# Side-chain swaps in a minibinder against RecX

The target is the regulatory protein RecX from a Paludibacteraceae bacterium.

Target sequence: MKKTITYEEALAKSASLCSLSEKCISDIQKKLLSWGINSEDGEKIIGRLLQERYIDENRFAKFFVKDKHRFAKWGKGKIIHSLKEKGISSENIQEAIEQIEEEDYSEQLETLLKAKFKSIKYKNAYDAKAKLIRFGLGRGFEYDAILDAIKKFDIEE

Starting binder sequence: SREEIREALEKLINYLEERLDEEDVPLLYQLVDIVMNDDADVFLDLIEDIAEDEDDDDDEDDEDRQLKILERVFYRFKMRQEYRQ

This is the structural model for those sequences.
Amino acid sequence: MKKTITYEEALAKSASLCSLSEKCISDIQKKLLSWGINSEDGEKIIGRLLQERYIDENRFAKFFVKDKHRFAKWGKGKIIHSLKEKGISSENIQEAIEQIEEEDYSEQLETLLKAKFKSIKYKNAYDAKAKLIRFGLGRGFEYDAILDAIKKFDIEE
Amino acid sequence: SREEIREALEKLINYLEERLDEEDVPLLYQLVDIVMNDDADVFLDLIEDIAEDEDDDDDEDDEDRQLKILERVFYRFKMRQEYRQ
Repeated sequence: MKKTITYEEALAKSASLCSLSEKCISDIQKKLLSWGINSEDGEKIIGRLLQERYIDENRFAKFFVKDKHRFAKWGKGKIIHSLKEKGISSENIQEAIEQIEEEDYSEQLETLLKAKFKSIKYKNAYDAKAKLIRFGLGRGFEYDAILDAIKKFDIEE
Repeated sequence: SREEIREALEKLINYLEERLDEEDVPLLYQLVDIVMNDDADVFLDLIEDIAEDEDDDDDEDDEDRQLKILERVFYRFKMRQEYRQ
């Protein structure tokens, strides 16, 4: 059997992970479990990372929102769901979501749907709109925002 | 492997150095130093995490996709450095 790493090695690797990218508590808990670190040592490591500000869940939530919105092109619904799955508090989620400027959010959705429209196959305008709505909802965007975005680039003709 | 990491870092440097604002270039080299000193496994973990987020974009070739992942690695590092310990 492959042996577990030591407490000191796990602490060092955890700090290295946090130094390269923002991590939340649950991210590090999963790594510690995968390395075979027992529950007691895991709690000590997490406590050290929090004390030394390697982990800050308010900071993590703000990073996560910026990263997923900008690069993964997720809507607020998907971002919120994922943060909840990671155990981030409702207060931290709300503060992080408030960073999104409504104009930027709307423009990104419009751009995303225009790009998707170029790749879909459809029978008529109604079918195209239905496919775009499903796509936008699947990425976590709001129904009314999707409808507004579709109107702007005019599928009819 | 360590040679694959060095090659990935060289691609990252070649792609980003002329595209970044002057103030961000030192951060790029800080990332390179960190990865080269001991954290190849941590760097690969970050790449894999980002790769799982990628959308299905059929018009991208493999090199363009790799460069986007590497660019995102740098951006995550930059955002992390905006908070000092």

All structures and outcomes here were computed with a structural model and have not been checked by experiment.

Mutant 1. The swap L44E placed an acid in the binder's third helix, where the leucine had no lasting contact with the target. Computed binding stayed about level, and the starting design remained the parent, the basis for the next mutant. The glutamate also found no partner, which probably explains the indifference.

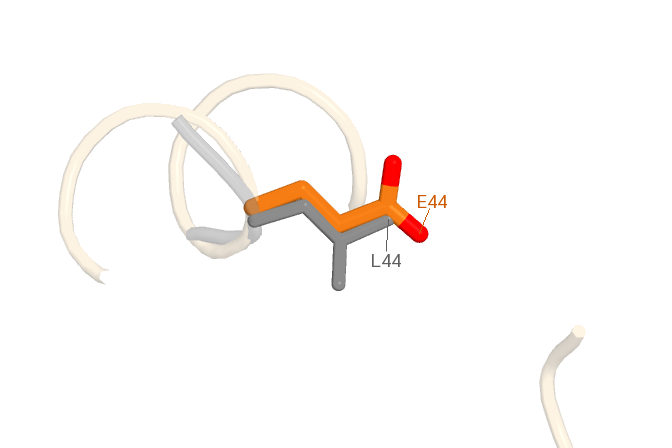
L44E, with no target residue near enough to draw; close-ups show old side chains in gray, new ones in orange and target residues in blue. Here and below, any dashes link polar atoms that lie close in one sampled model; the text counts only contacts that most of the models share.

Mutant 2. D53I replaced an aspartate in helix 3 that lay against target K68 and formed a salt bridge with it, close to the like-charged target D67. Computed binding fell sharply, and the model could no longer place the binder reliably. Isoleucine cannot pair with a lysine's charge, so that bridge was probably worth more than any relief from repulsion.

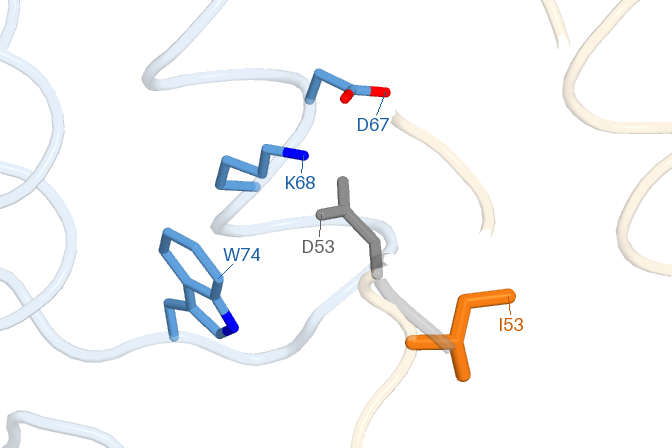
D53I with target D67, K68 and W74.

Mutant 3. In L46S+Q66E, the helix 3 leucine had rested on target S21, while the helix 4 glutamine had no steady partner. The calculation showed no real preference, and the parent stayed. Serine only grazed target L20 and S21, and the glutamate made no lasting contact, suggesting that position 46 did not need a large side chain.

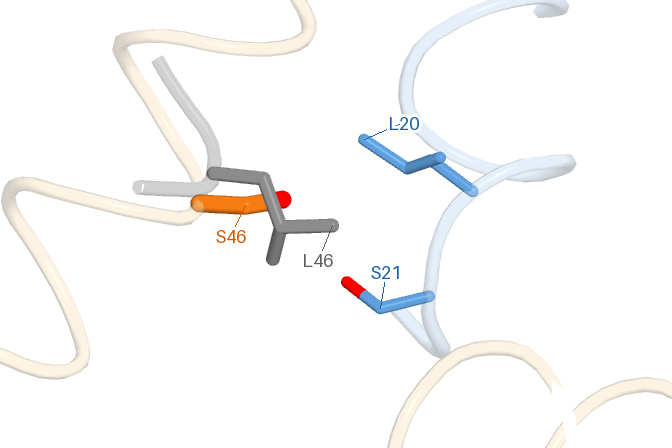
L46S with target L20 and S21.

Mutant 4. R76I+Y83D altered helix 4. The arginine had lain against target S21 and F63 and paired with target D67, and the tyrosine had leaned on target R59. The pair was disfavored by the calculation, with no dependable bound structure to inspect. Losing the salt bridge or the aromatic packing could each have been responsible.

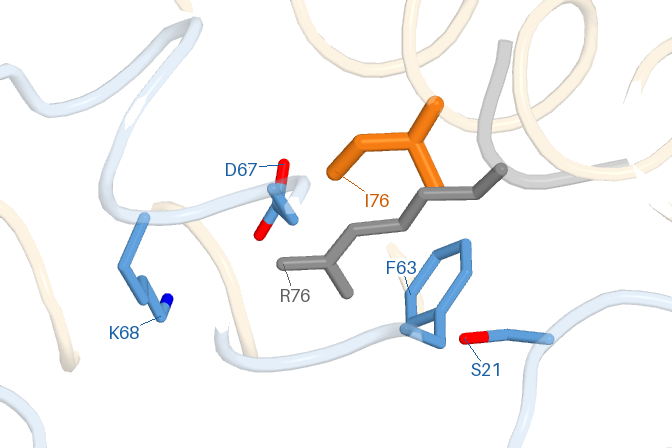
R76I with target S21, F63, D67 and K68.

Mutant 5. Y83F removed just the hydroxyl from the tyrosine resting on target R59. Computed binding went up, and this mutant became the parent. The ring now touched target K62 and F63 as well as R59, while binder Q81 lost a hydrogen bond to the backbone of target S19. Without a polar tip to accommodate, the ring probably settled more easily among the target's phenylalanine and the hydrocarbon stems of its basic residues.

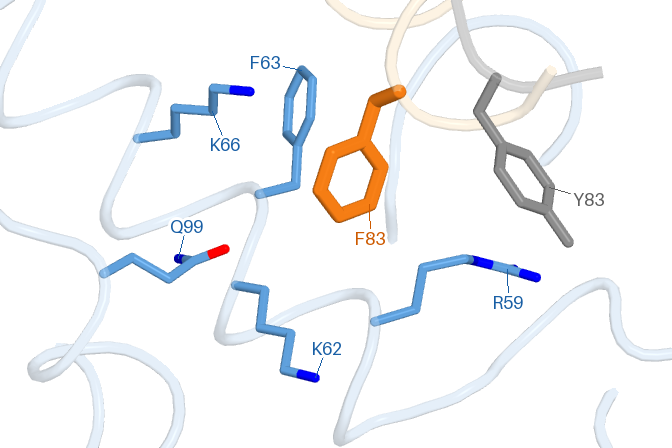
Y83F, with the old binder overlaid on the new pose, beside target R59, K62, F63, K66 and Q99.

Mutant 6. D39W+D41N replaced two binder aspartates, one in a loop and one in helix 3, that both formed salt bridges with target K13. A steep drop in computed binding followed, and no trustworthy pose emerged. Stripping both negative partners from the lysine was a plausible cause, though the tryptophan's bulk may also have interfered.

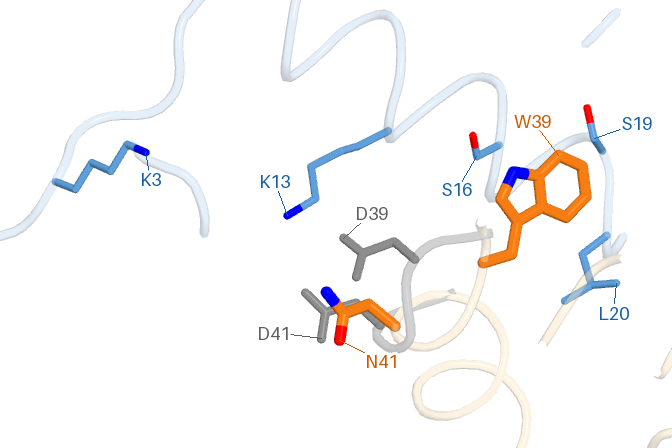
D39W+D41N with target K3, K13, S16, S19 and L20.

Mutant 7. V42F+F83Y enlarged a helix 3 valine nestled against target S16, L17 and L20, and restored the hydroxyl to the ring touching target R59, K62 and F63. Computed binding went down. Binder F42 reached only target L20, binder Y83 only target R59, and binder D45 lost contact with target L17 and K23. Tyrosine had already fared less well at 83, so the cost of F42 was uncertain, although it appeared too bulky for the valine's niche.

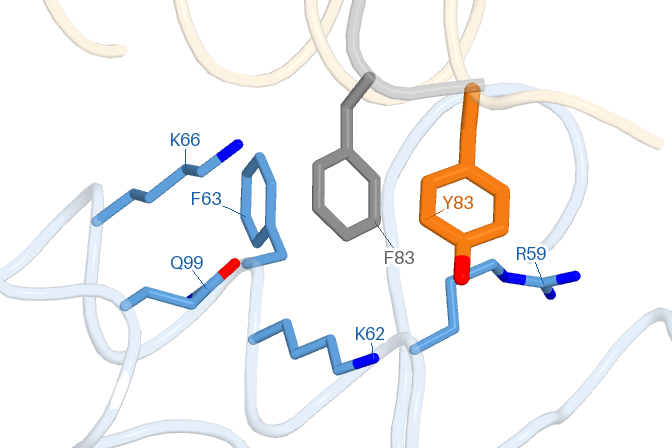
F83Y with target R59, K62, F63, K66 and Q99.

Mutant 8. L46H+E54K changed a leucine that by now rested on target L20, along with a loop glutamate that had no steady contact. The calculation disfavored the result. Histidine touched target S21 instead, the lysine found no partner, and binder M79 and R80 lost some packing. Since serine had been tolerated at 46, an awkward fit of the ring, or added positive charge facing a basic target, seemed likelier than a need for leucine.

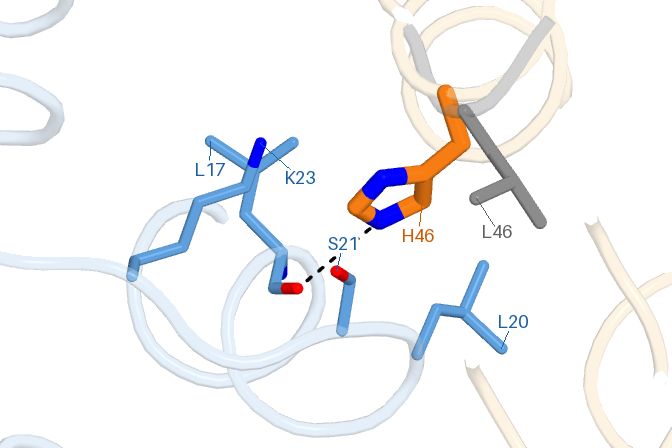
L46H with target L17, L20, S21 and K23.

Mutant 9. R80M+F83L lay in helix 4. The arginine had packed against target L20, S21, E22 and F63, paired with E22 and hydrogen-bonded to the backbone of target C18 and S19. The phenylalanine had touched target R59, K62 and F63. Computed binding rose greatly, making this the new parent. Methionine kept the arginine's packing, and leucine retained target K62 and F63. Binder R84 now hydrogen-bonded to the target C18 backbone and leaned on target R59, while binder V35 reached target L20. Flexible nonpolar side chains may have suited the surface around target F63, with R84 taking over polar duties, but neither swap was tried alone.

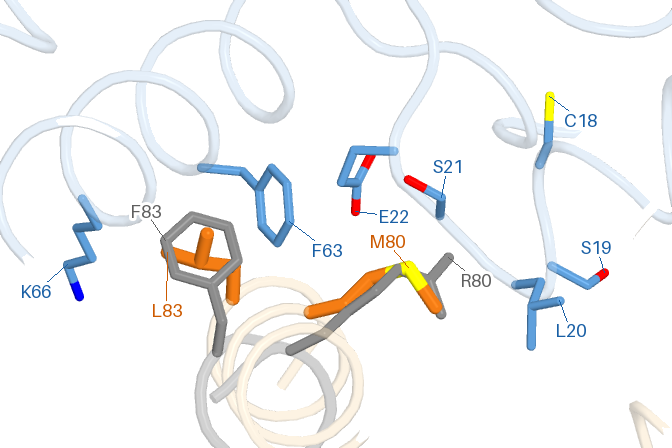
R80M+F83L with target C18, S19, L20, S21, E22, F63 and K66.

Mutant 10. I34F put an aromatic ring in helix 2, where the isoleucine only brushed target L20. Down went computed binding, and the parent was kept. The phenylalanine did pack against that leucine, so the contacts did not explain the loss. The larger side chain may have fitted poorly among the binder's own helices.

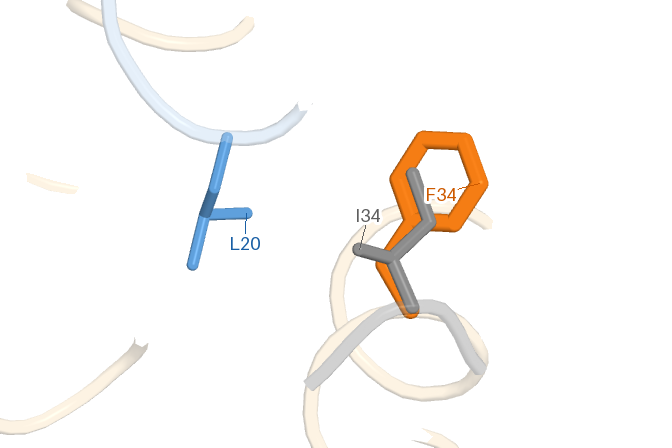
I34F with target L20.

Mutant 11. Y75L+M79L introduced two leucines in helix 4. The tyrosine had touched target F71, and the methionine target F63, D67 and F71. Computed binding hardly moved, so neither was adopted. Binder L75 still met target F71, while binder L79 lay against target F63, K66 and D67. Binder L83 lost touch with target K62. This patch apparently accepted more than one nonpolar shape.

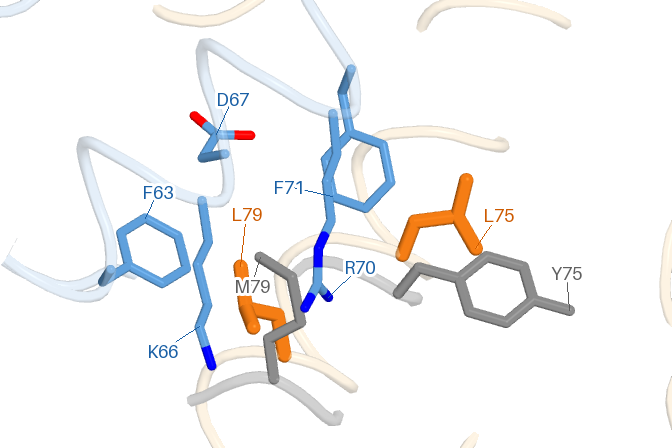
Y75L+M79L with target F63, K66, D67, R70 and F71.

Mutant 12. F43L shrank a helix 3 phenylalanine that made only glancing contact with target L20. The swap was disfavored by the calculation. Leucine had no steady target contact, but so small a change at the interface explained little. The ring may instead have supported the binder's own core.

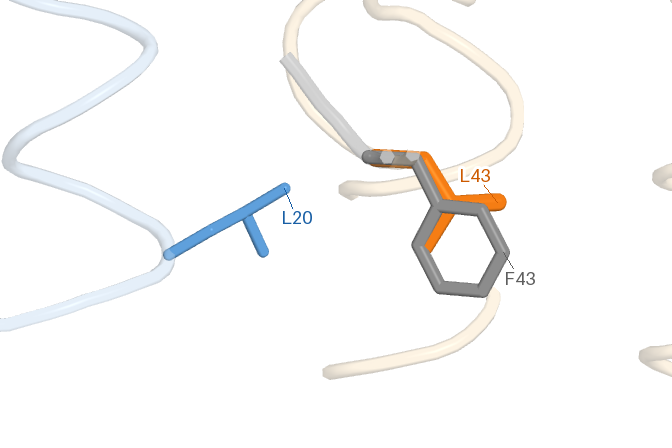
F43L with target L20.

Mutant 13. Y75N+R76N replaced the binder tyrosine on target F71 and the neighboring arginine, which hydrogen-bonded to target S21, packed against target F63 and D67, and formed a salt bridge with D67. Computed binding suffered a large loss. Binder N75 still touched target F71, and binder N76 kept target F63 but offered D67 only a hydrogen bond. A new bridge from binder D49 to target K23 did not compensate. As in mutant 4, removing R76 was a likely contributor, though a small polar residue at 75 may also have hurt.

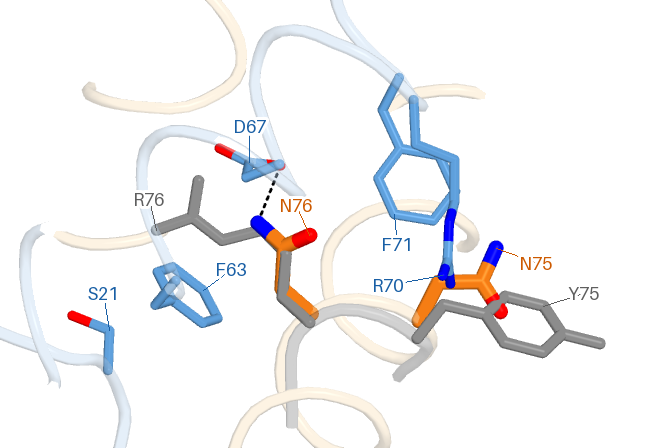
Y75N+R76N with target S21, F63, D67, R70 and F71.

Mutant 14. I34F+D58E changed the binder isoleucine at the edge of target L20 and lengthened a loop acid with no steady partner. The calculation favored the parent. The ring touched target S19 and L20 and the glutamate stayed unengaged, while binder V35 lost target L20 and binder L83 lost target K62. Given its result alone, I34F was the likelier cause.

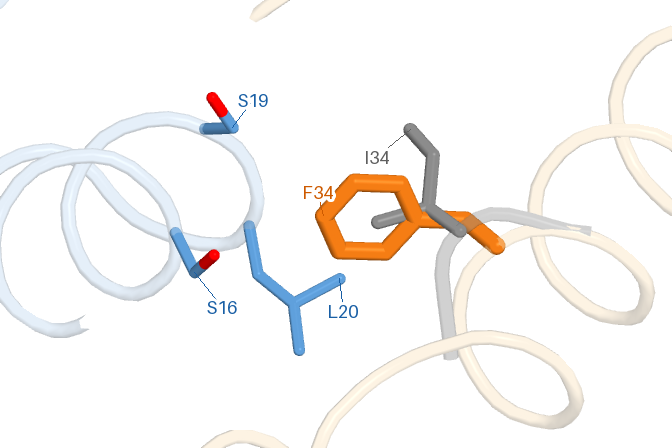
I34F with target S16, S19 and L20.

Mutant 15. I34F+Y75L combined the swap beside target L20 with replacement of the binder tyrosine resting on target F71. Computed binding declined. Binder L75 kept its partner, and binder L83 shifted from target K62 to K66. Binder F34 again met target S19 and L20 as binder V35 lost its contact. With every I34F mutant disfavored, the ring seemed a poor fit despite its added packing.

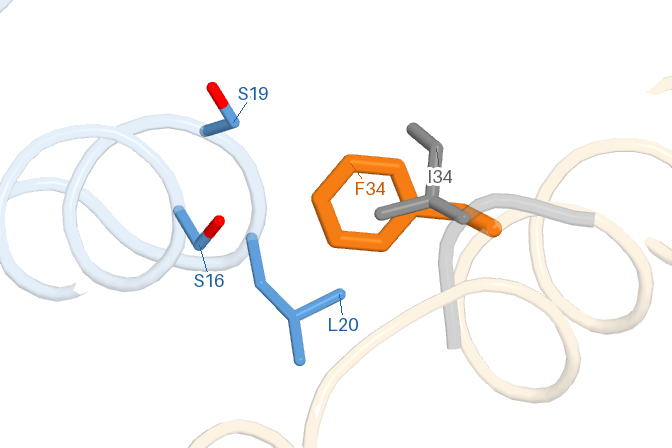
I34F with target S16, S19 and L20.

Mutant 16. Y75F+F77Y took a hydroxyl from the binder ring on target F71 and added one to a helix 4 ring that skimmed target S19. The calculation rated it about equal to the parent, which was retained. Both rings kept their previous contacts, suggesting that neither hydroxyl mattered much.

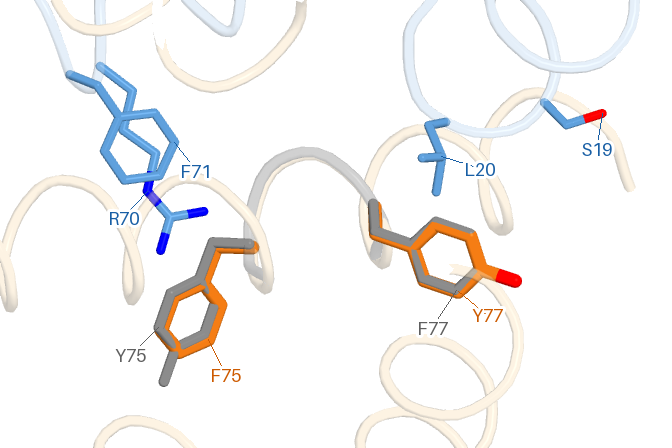
Y75F+F77Y with target S19, L20, R70 and F71.

Mutant 17. D45R+R84A changed both main interface helices. The aspartate had rested on target L17 and bridged target K23 and K31. The arginine had paired with target E22, hydrogen-bonded to the target C18 backbone and leaned on the like-charged target R59. Computed binding plunged, leaving no reliable pose. An arginine facing two lysines would be expected to repel them, and alanine could replace none of R84's polar bonds, but the two effects could not be separated.

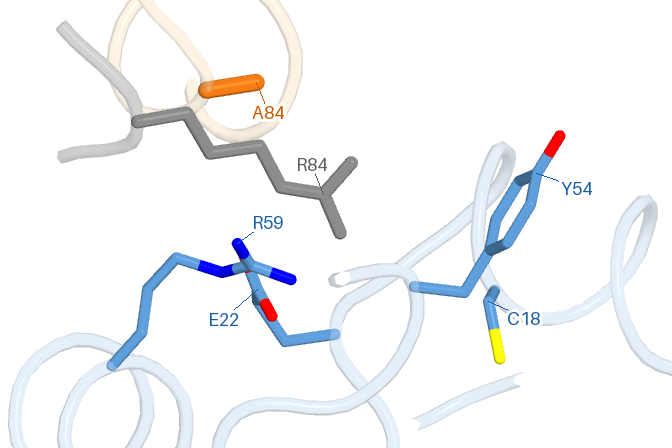
R84A with target C18, E22, Y54 and R59.

Mutant 18. D41S removed the binder's helix 3 charge that paired with target K3 and K13. Computed binding was essentially unchanged, and the parent stayed. Serine hydrogen-bonded to target K13, and binder L83 picked up target R59. With binder D39 still available to the lysine, a neutral polar residue apparently sufficed at 41.

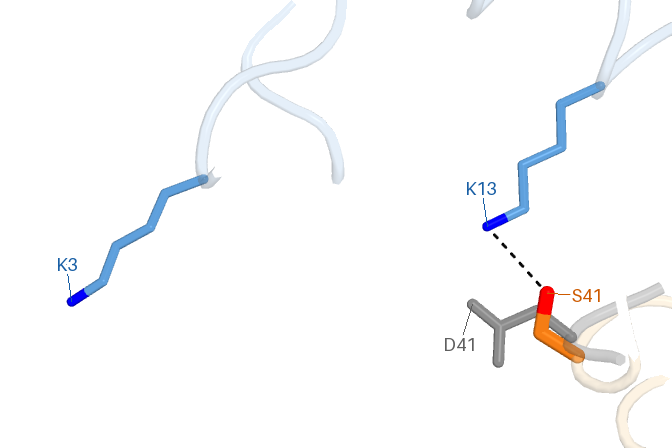
D41S with target K3 and K13.

The best design was mutant 9, which differed from the start by R80M+Y83L, the leucine having arrived by way of Y83F. Its computed binding was far above the start's, and its interface was modelled with confidence.

Final binder sequence: SREEIREALEKLINYLEERLDEEDVPLLYQLVDIVMNDDADVFLDLIEDIAEDEDDDDDEDDEDRQLKILERVFYRFKMMQELRQ

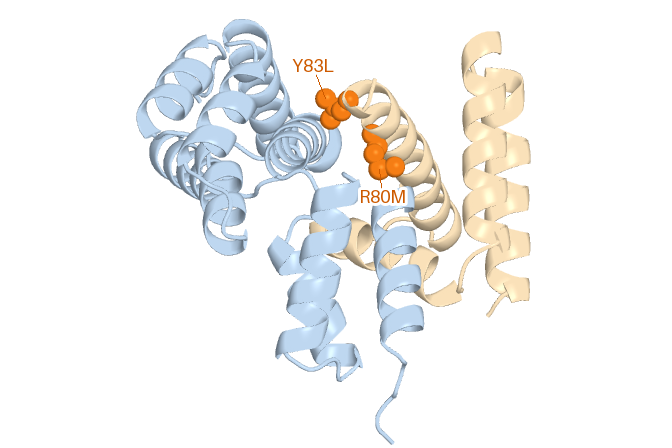
The final complex, with the target in pale blue, the binder in pale orange and the side chains changed from the start as orange spheres.

The predictions favored a binder that covered the target's nonpolar patches and matched the charges around them. Binder M80 and L83, introduced together, gave the best result around target F63. Methionine or leucine served at binder 79, and tyrosine, phenylalanine or leucine at binder 75, against target F71. Target L17 and L20 were covered by compact binder V42, with binder V35 and L46 also on L20.

Among the charges, the clearest preference was for an acid at binder 53, facing target K68. Paired swaps also supported keeping binder D39 for target K13, D45 for target K23 and K31, R76 for target D67, and R84 for target E22 and the C18 backbone. Binder R72 also paired with target D67 but was never varied. Binder 41 tolerated serine.

The calculation argued against neutralizing or reversing those key charges, against tyrosine at binder 83, and against changing binder I34 to phenylalanine or F43 to leucine. Less certainly, it discouraged rings at binder 42 and 46.